A helix-borne tryptophan, next in sequence to an arginine, was the most distinctive residue of this site on a NIPSNAP family protein from Lysobacter. The site was mostly helical and mixed aromatic, aliphatic and charged side chains. The binder was a nanobody (VHH). Every structure and binding effect described here was computed, and none was measured.

Target sequence: MPHSQRLIQIRTYQLVPDARDPFHRAFVDEAVPMLRRWQHEIVAFGPSPHAGDAYFLIRAYDDLDDLNARQDAFYGSPEWRQGPRERVLAMIRHYQDAVLWASPETLDDLRRRNPGDAAPTG

Starting nanobody: QVQLVESGGGLVQPGGSLRLSCAASGFSLTSASTTWVRQAPGKGPEWIAVISGGGKIFRTDSTKGRFTISRDNAKNTLYLQMTSLKPEDTALYYCAKVSPGMFGLYYRGPGTQVTVSS

Predicted complex (target, then binder):
């Protein structure tokens, strides 16, 4: 793989009934700021438009070792485990990851279109 | 079965050094991320550093580079080298292993006490 490429993880969630709004609030208010303090590069996140219980998170890393180390550090951390973990996990029925290489240009486009930064539609 | 056993703690004067050890059994350190965490009485746990199975290291800024995580793969032993110790470093220090993923299991050892006092 070219050295300029980034490894992205696309995590998709299927949430329990009626959990998407509270899940999104927990993500915006707690999980995303925490992930950023832990130096995870968040590319995009938010509700997925195809179903009322669908949500996604895209993060970027240098390679698979980088991904594994940062994720193990975060998900194993006392900050996560004694903070929002139990509330967040209670809203998730299933999640699944796809991991793939992407160009910097692809990441930039995803960042510009990030629904997690969008104001609620009026 | 996963086991983690810490040693090397004790009483030390400010400015001193200690090396903590964590003997792991039931898994290989090269197959999992392992961490050092400390907890002072009445306070929440504070993570210090992590090393991945592949050897990547991340450290908390709060110790200002005074603490270094390392490991010996042949002995399956994790280390924390502490220098320039301060009274605020007084805590129970333990190592931990997390299974991958958001639902991963958490294993920790009983810890080793570090007390920094004049």

Residues were numbered sequentially along each chain, not by an antibody scheme. Each variant was made from the parent sequence, meaning the best design up to that point, and compared with it.

For the G54H variant, the predicted strength of binding persisted. The edit put an imidazole side chain on a CDR2 glycine. Neither the starting nanobody nor the variant could be placed reliably on the target, so there were no contacts to compare. Gly54 stayed.

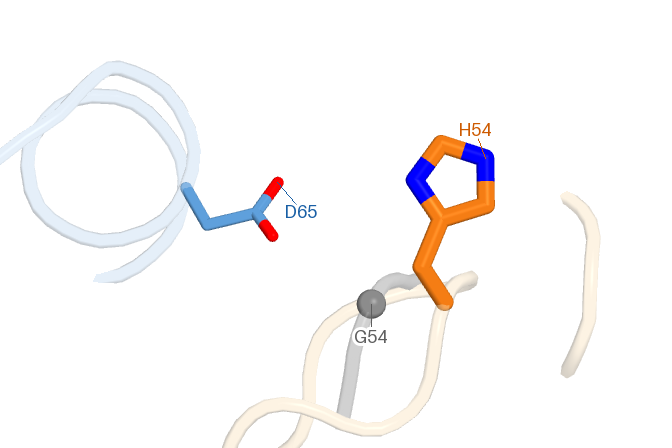
G54H is shown with target Asp65, with the old residue in gray, the new one in orange and the target in blue. Here and below, any dashes link polar atoms that lie close in one sampled model; only those that persist from model to model count as bonds in the text.

Modelled binding with S33D in CDR1 and S52G in CDR2 worsened. One serine became an acid and the other lost its side chain. The binding mode remained uncertain, leaving the decline unexplained, and both edits were dropped.

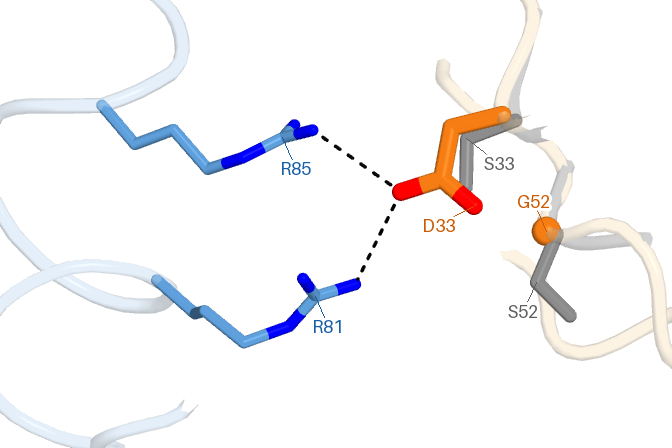
S33D and S52G are shown with target Arg81 and Arg85, the old binder laid onto the new pose.

Here F58L in CDR2 was examined. Predicted binding to the target was greatly enhanced by it. The nanobody now took up a well-defined position, with its Leu58 resting against target Ala69 and Arg70. Leucine is hydrophobic like phenylalanine but smaller, and it probably fitted against this helix where the rigid ring could not. F58L entered the parent sequence.

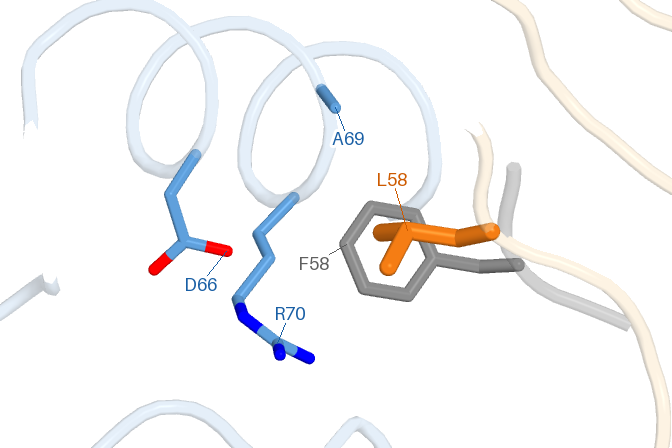
F58L is shown with target Asp66, Ala69 and Arg70.

For the S52K variant, the computed strength of binding shrank sharply. Binder Ser52 had sat against target Ala69, whereas the lysine version had no dependable placement. A long, charged side chain may have been too much for a position so near the helix. Serine was retained.

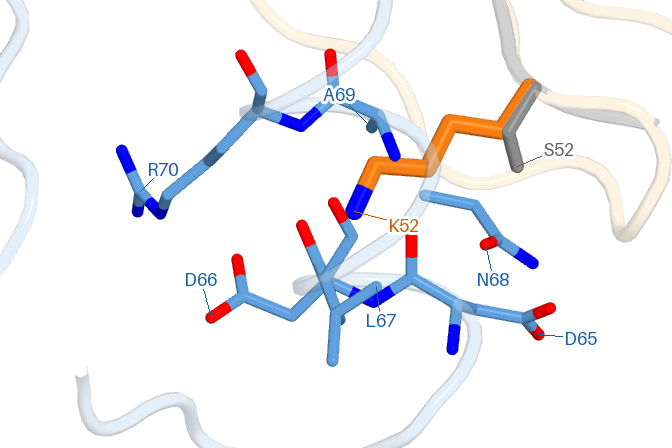
S52K is laid onto the earlier design's pose, beside target residues Asp65 through Arg70.

Predicted binding with F103K and L105S, both in CDR3, improved. Binder Phe103 had touched target Leu89, Ile92 and Tyr95, while Lys103 kept only Leu89. Position 105 made no lasting contact as either leucine or serine. Elsewhere, the backbone of binder Met102 gained a hydrogen bond to target Arg85, and binder Lys56 came near the like charge of target Arg70. The loop may have settled better without the ring, or benefited from shedding an unused hydrophobic side chain, but the two effects could not be separated. Both edits were carried forward.

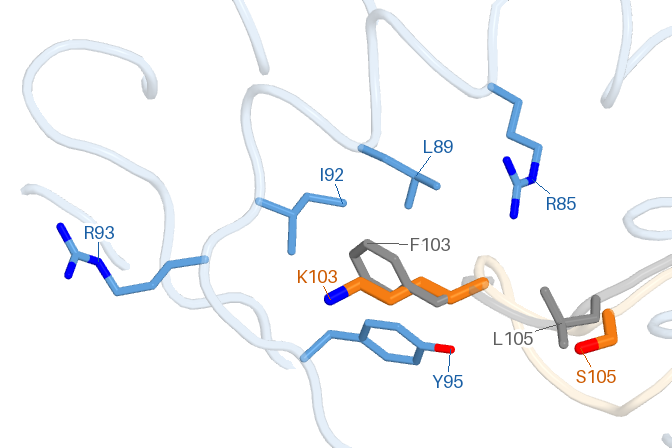
F103K and L105S are shown with target Arg85, Leu89, Ile92, Arg93 and Tyr95.

Here G54R and M102I were examined together. Modelled binding was greatly diminished by them. Binder Gly54 had only grazed target Asp65, and Arg54 formed a salt bridge with it. Binder Met102 had nestled among target Arg11, Tyr75, Trp80, Leu89, Ile92 and Tyr95. Ile102 lost Arg11, Trp80 and Ile92, along with a backbone hydrogen bond to Tyr95. The shorter, branched isoleucine plausibly filled this pocket less well, although a cost from replacing the glycine could not be excluded. Neither edit was kept.

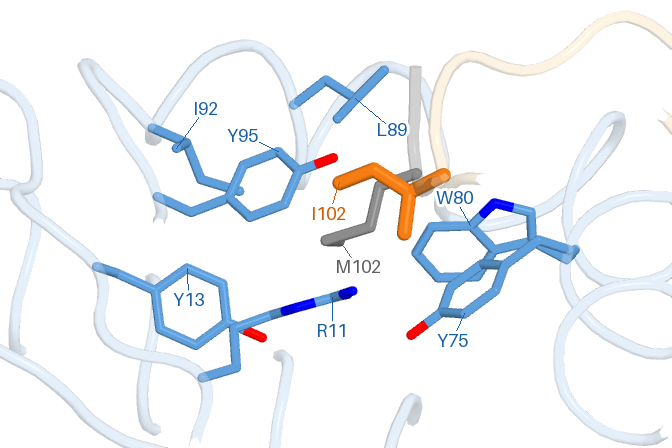
M102I is shown with target Arg11, Tyr13, Tyr75, Trp80, Leu89, Ile92 and Tyr95.

For the K56Y variant, the predicted strength of binding shrank markedly. Like the lysine before it, Tyr56 in CDR2 lay against target Asp65, Asp66 and Ala69, but the salt bridge to Asp66 was gone. A neutral ring seemed a poorer match for this acidic patch than a flexible, positive side chain. Lys56 remained.

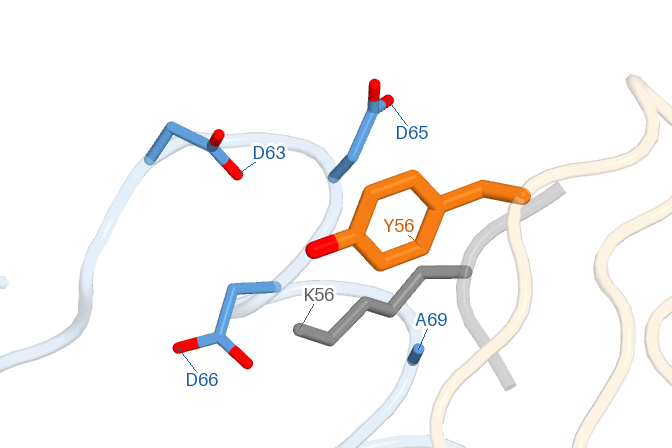
K56Y is shown with target Asp63, Asp65, Asp66 and Ala69.

Computed binding with V98L held. Val98 in CDR3 had contacted target Asp72 and Gly76, and leucine kept only Asp72. The backbone of binder Met102 traded its hydrogen bond to target Arg85 for one to Trp80. Binder Trp47 lost touch with target Ala73, as did binder Lys103 with target Leu89. The interface apparently absorbed the extra carbon by rearranging, with no net benefit, and the parent sequence was unchanged.

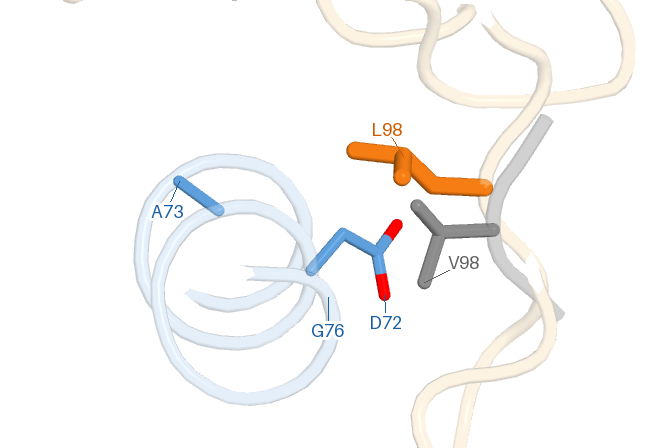
V98L is shown with target Asp72, Ala73 and Gly76.

Here S52T and G104R were examined. Predicted binding was severely diminished by the pair. In the parent sequence, Ser52 met target Ala69 and the Gly104 backbone hydrogen-bonded to target Arg81. The variant could not be positioned with any certainty. Glycine permits backbone shapes that other residues resist, so arginine may have distorted CDR3, though this variant alone could not apportion the loss. It was set aside.

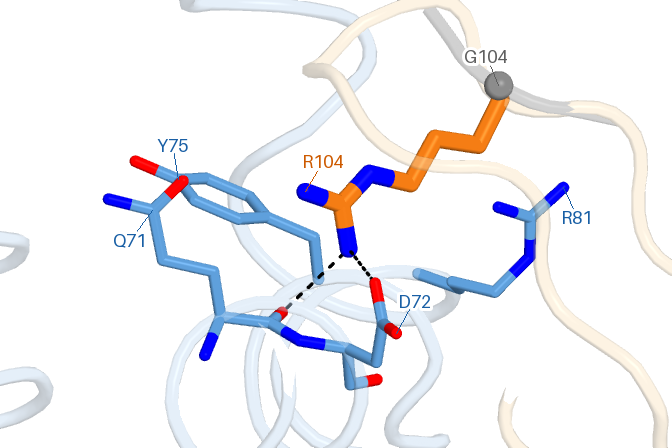
G104R is shown with target Gln71, Asp72, Tyr75 and Arg81.

For the variant with L58D and V98I, the modelled strength of binding shrank steeply. Binder Leu58 had covered target Ala69 and Arg70, and binder Val98 had met target Asp72 and Gly76, but no trustworthy arrangement survived the edits. Aspartate put a charge in place of a hydrophobic contact, and isoleucine added bulk close to the helix. Either could have been responsible, and both were discarded.

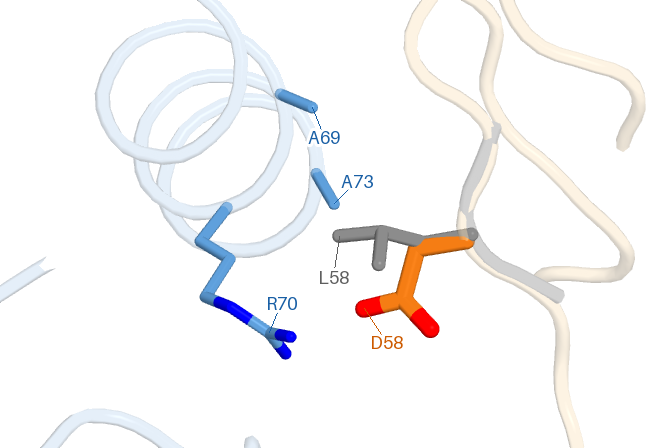
L58D is laid onto the earlier design's pose, beside target Ala69, Arg70 and Ala73.

Predicted binding with K56R worsened. Binder Arg56 preserved the contacts with target Asp65, Asp66 and Ala69, kept the salt bridge to Asp66 and added another to Asp63. These contacts did not explain the decline, and positive charge alone was evidently not enough at this position. Lysine stayed in place.

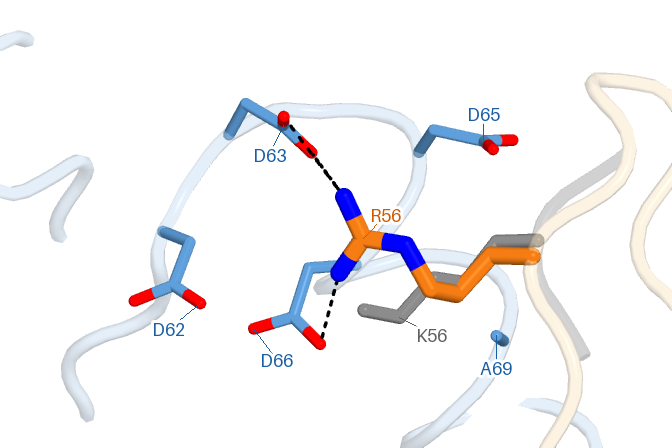
K56R is shown with target Asp62, Asp63, Asp65, Asp66 and Ala69.

Here G54A and L58Y were examined. Computed binding was greatly diminished by them. Binder Gly54 had brushed target Asp65 and binder Leu58 had leaned on target Ala69 and Arg70, but the variant had no clear binding mode. The result echoed the starting phenylalanine and suggested that position 58 disfavored aromatic rings, although the methyl group added at 54 may also have mattered. The parent sequence stood.

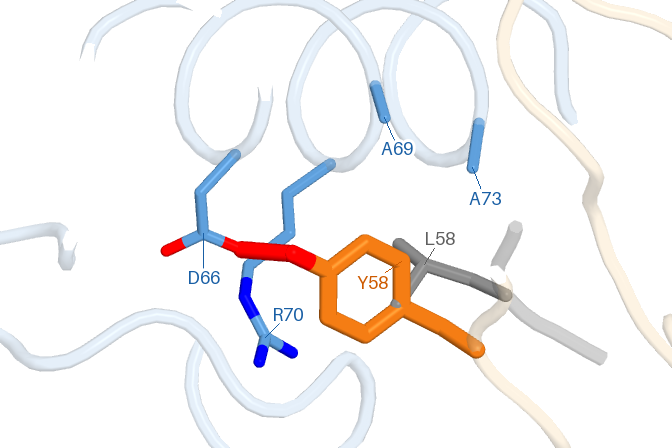
L58Y is shown with target Asp66, Ala69, Arg70 and Ala73.

For the variant with M102L and K103G, the expected strength of binding shrank sharply. Binder Leu102 still reached target Tyr75, Trp80, Leu89 and Tyr95, but not Arg11 or Ile92, and its backbone bonded to Trp80 instead of Arg85 and Tyr95. Binder Lys103 had rested on target Leu89, whereas glycine only skimmed Arg85, Leu89 and Tyr95. A branched residue again appeared to fill the pocket less fully than methionine, and the glycine may have loosened the loop as well. Neither edit was adopted.

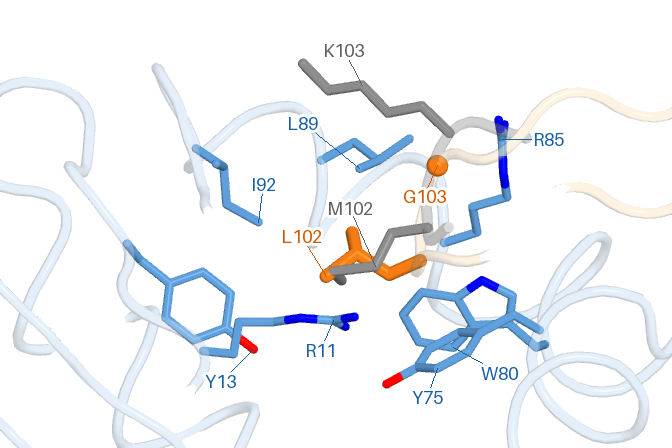
M102L and K103G are shown with target Arg11, Tyr13, Tyr75, Trp80, Arg85, Leu89 and Ile92.

Modelled binding with S52T and S99E improved. Binder Thr52 kept the serine's contact with target Ala69 and added Asn68. In CDR3, Ser99 had lacked a consistent partner, and Glu99 made only glancing contact with target Asp72. New hydrogen bonds joined the binder's Met102 backbone to target Trp80 and binder Tyr106 to target Arg81. Binder Lys56 lost both its salt bridge to target Asp66 and its proximity to Arg70, and binder Val98 left target Gly76.

The threonine methyl may have tightened the packing, and the glutamate may have suited a loop lying near target arginines, but neither edit was tested alone. Both joined the parent sequence. In hindsight, G104R looked the likelier cause of the earlier loss with S52T.

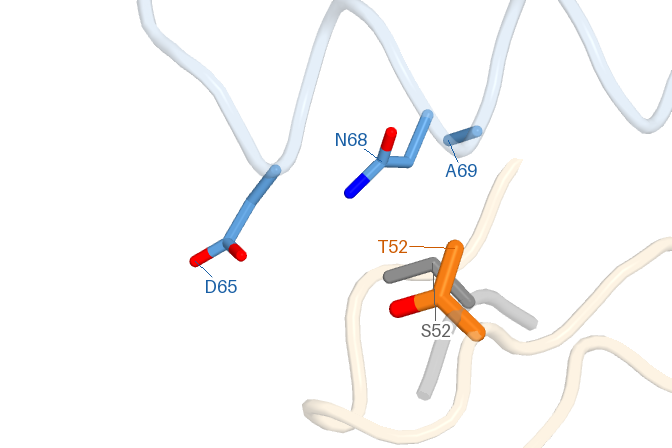
S52T is shown with target Asp65, Asn68 and Ala69.

Here E99K and K103Q were examined. Predicted binding was strongly diminished by them. Binder Gln103 reproduced the lysine's backbone hydrogen bond to target Arg85 and its contact with Leu89. Binder Lys99 lost the light touch on target Asp72, while binder Thr52 left target Asn68 and binder Tyr106 no longer bonded to target Arg81. Reversing the charge at 99 may have shifted the loop, though removing the charge at 103 could have contributed. Both edits were dropped.

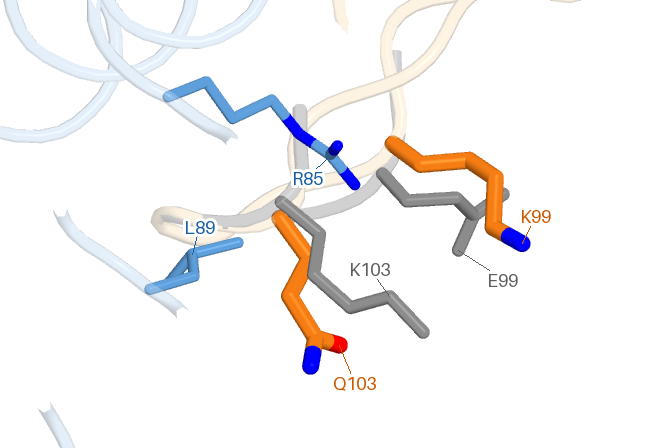
K103Q and E99K are shown with target Arg85 and Leu89.

For the variant with S33Q and V98I, the computed strength of binding shrank greatly. Binder Ser33 and Val98 had both pressed on target Asp72, the serine also forming a hydrogen bond, and the variant found no convincing position. Two larger side chains probably crowded that aspartate. Isoleucine at 98 had now appeared in two large losses, but never alone, so its share remained uncertain. The variant was not kept.

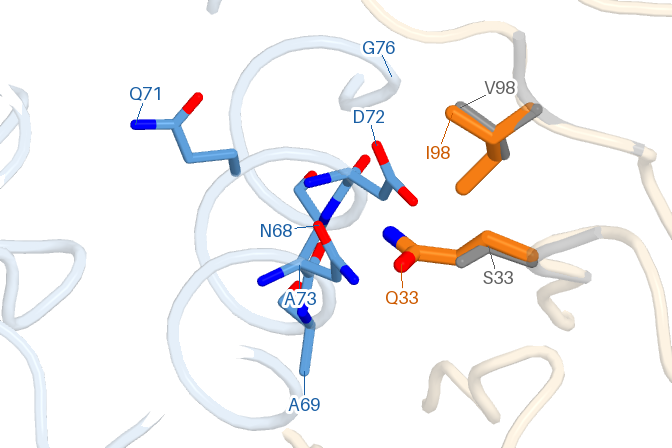
S33Q and V98I are laid onto the earlier design's pose, beside target Asn68, Ala69, Gln71, Asp72, Ala73 and Gly76.

The best design overall carried S52T, F58L, S99E, F103K and L105S. It was predicted to bind far better than the start, with a confidently modelled interface.

Final nanobody: QVQLVESGGGLVQPGGSLRLSCAASGFSLTSASTTWVRQAPGKGPEWIAVITGGGKILRTDSTKGRFTISRDNAKNTLYLQMTSLKPEDTALYYCAKVEPGMKGSYYRGPGTQVTVSS

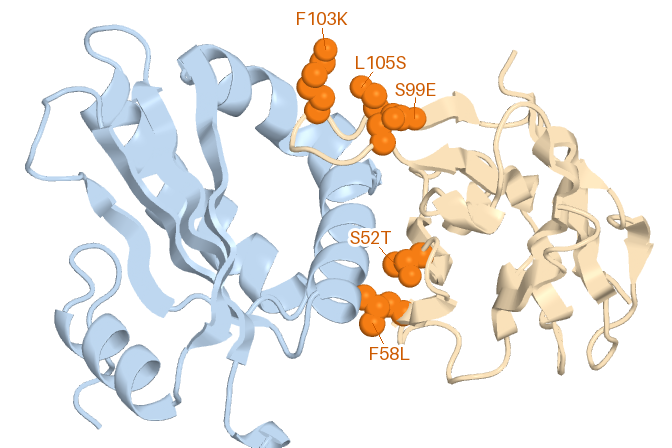
The final complex is shown with the target in pale blue, the binder in pale orange and the side chains that differ from the start as orange spheres.

Taken together, the predictions favored compact side chains along the target helix from Asp65 to Ala73. The clearest preference was for binder Leu58 over target Ala69 and Arg70. It was joined by binder Thr52 beside target Asn68 and Ala69, and by binder Ser33 and a valine or leucine at 98 against target Asp72. Near the acidic patch, lysine at binder position 56 outperformed both arginine and tyrosine. Framework residues Pro45, Trp47 and CDR2 residue Val50 added packing but were never varied.

In CDR3, the predictions favored a flexible, unbranched Met102 in the target pocket lined by Tyr13, Tyr75, Trp80 and Tyr95. Hydrogen bonds from the binder's Lys103, Gly104 and Tyr106 to target Arg85 and Arg81 supported it, and the best design had glutamate at 99 and serine at 105. Single edits argued against phenylalanine at 58 and lysine at 52. Paired edits argued, less firmly, for avoiding tyrosine or aspartate at 58, branched residues at 102, a positive charge at 99, and larger residues at 33, 54 and 104.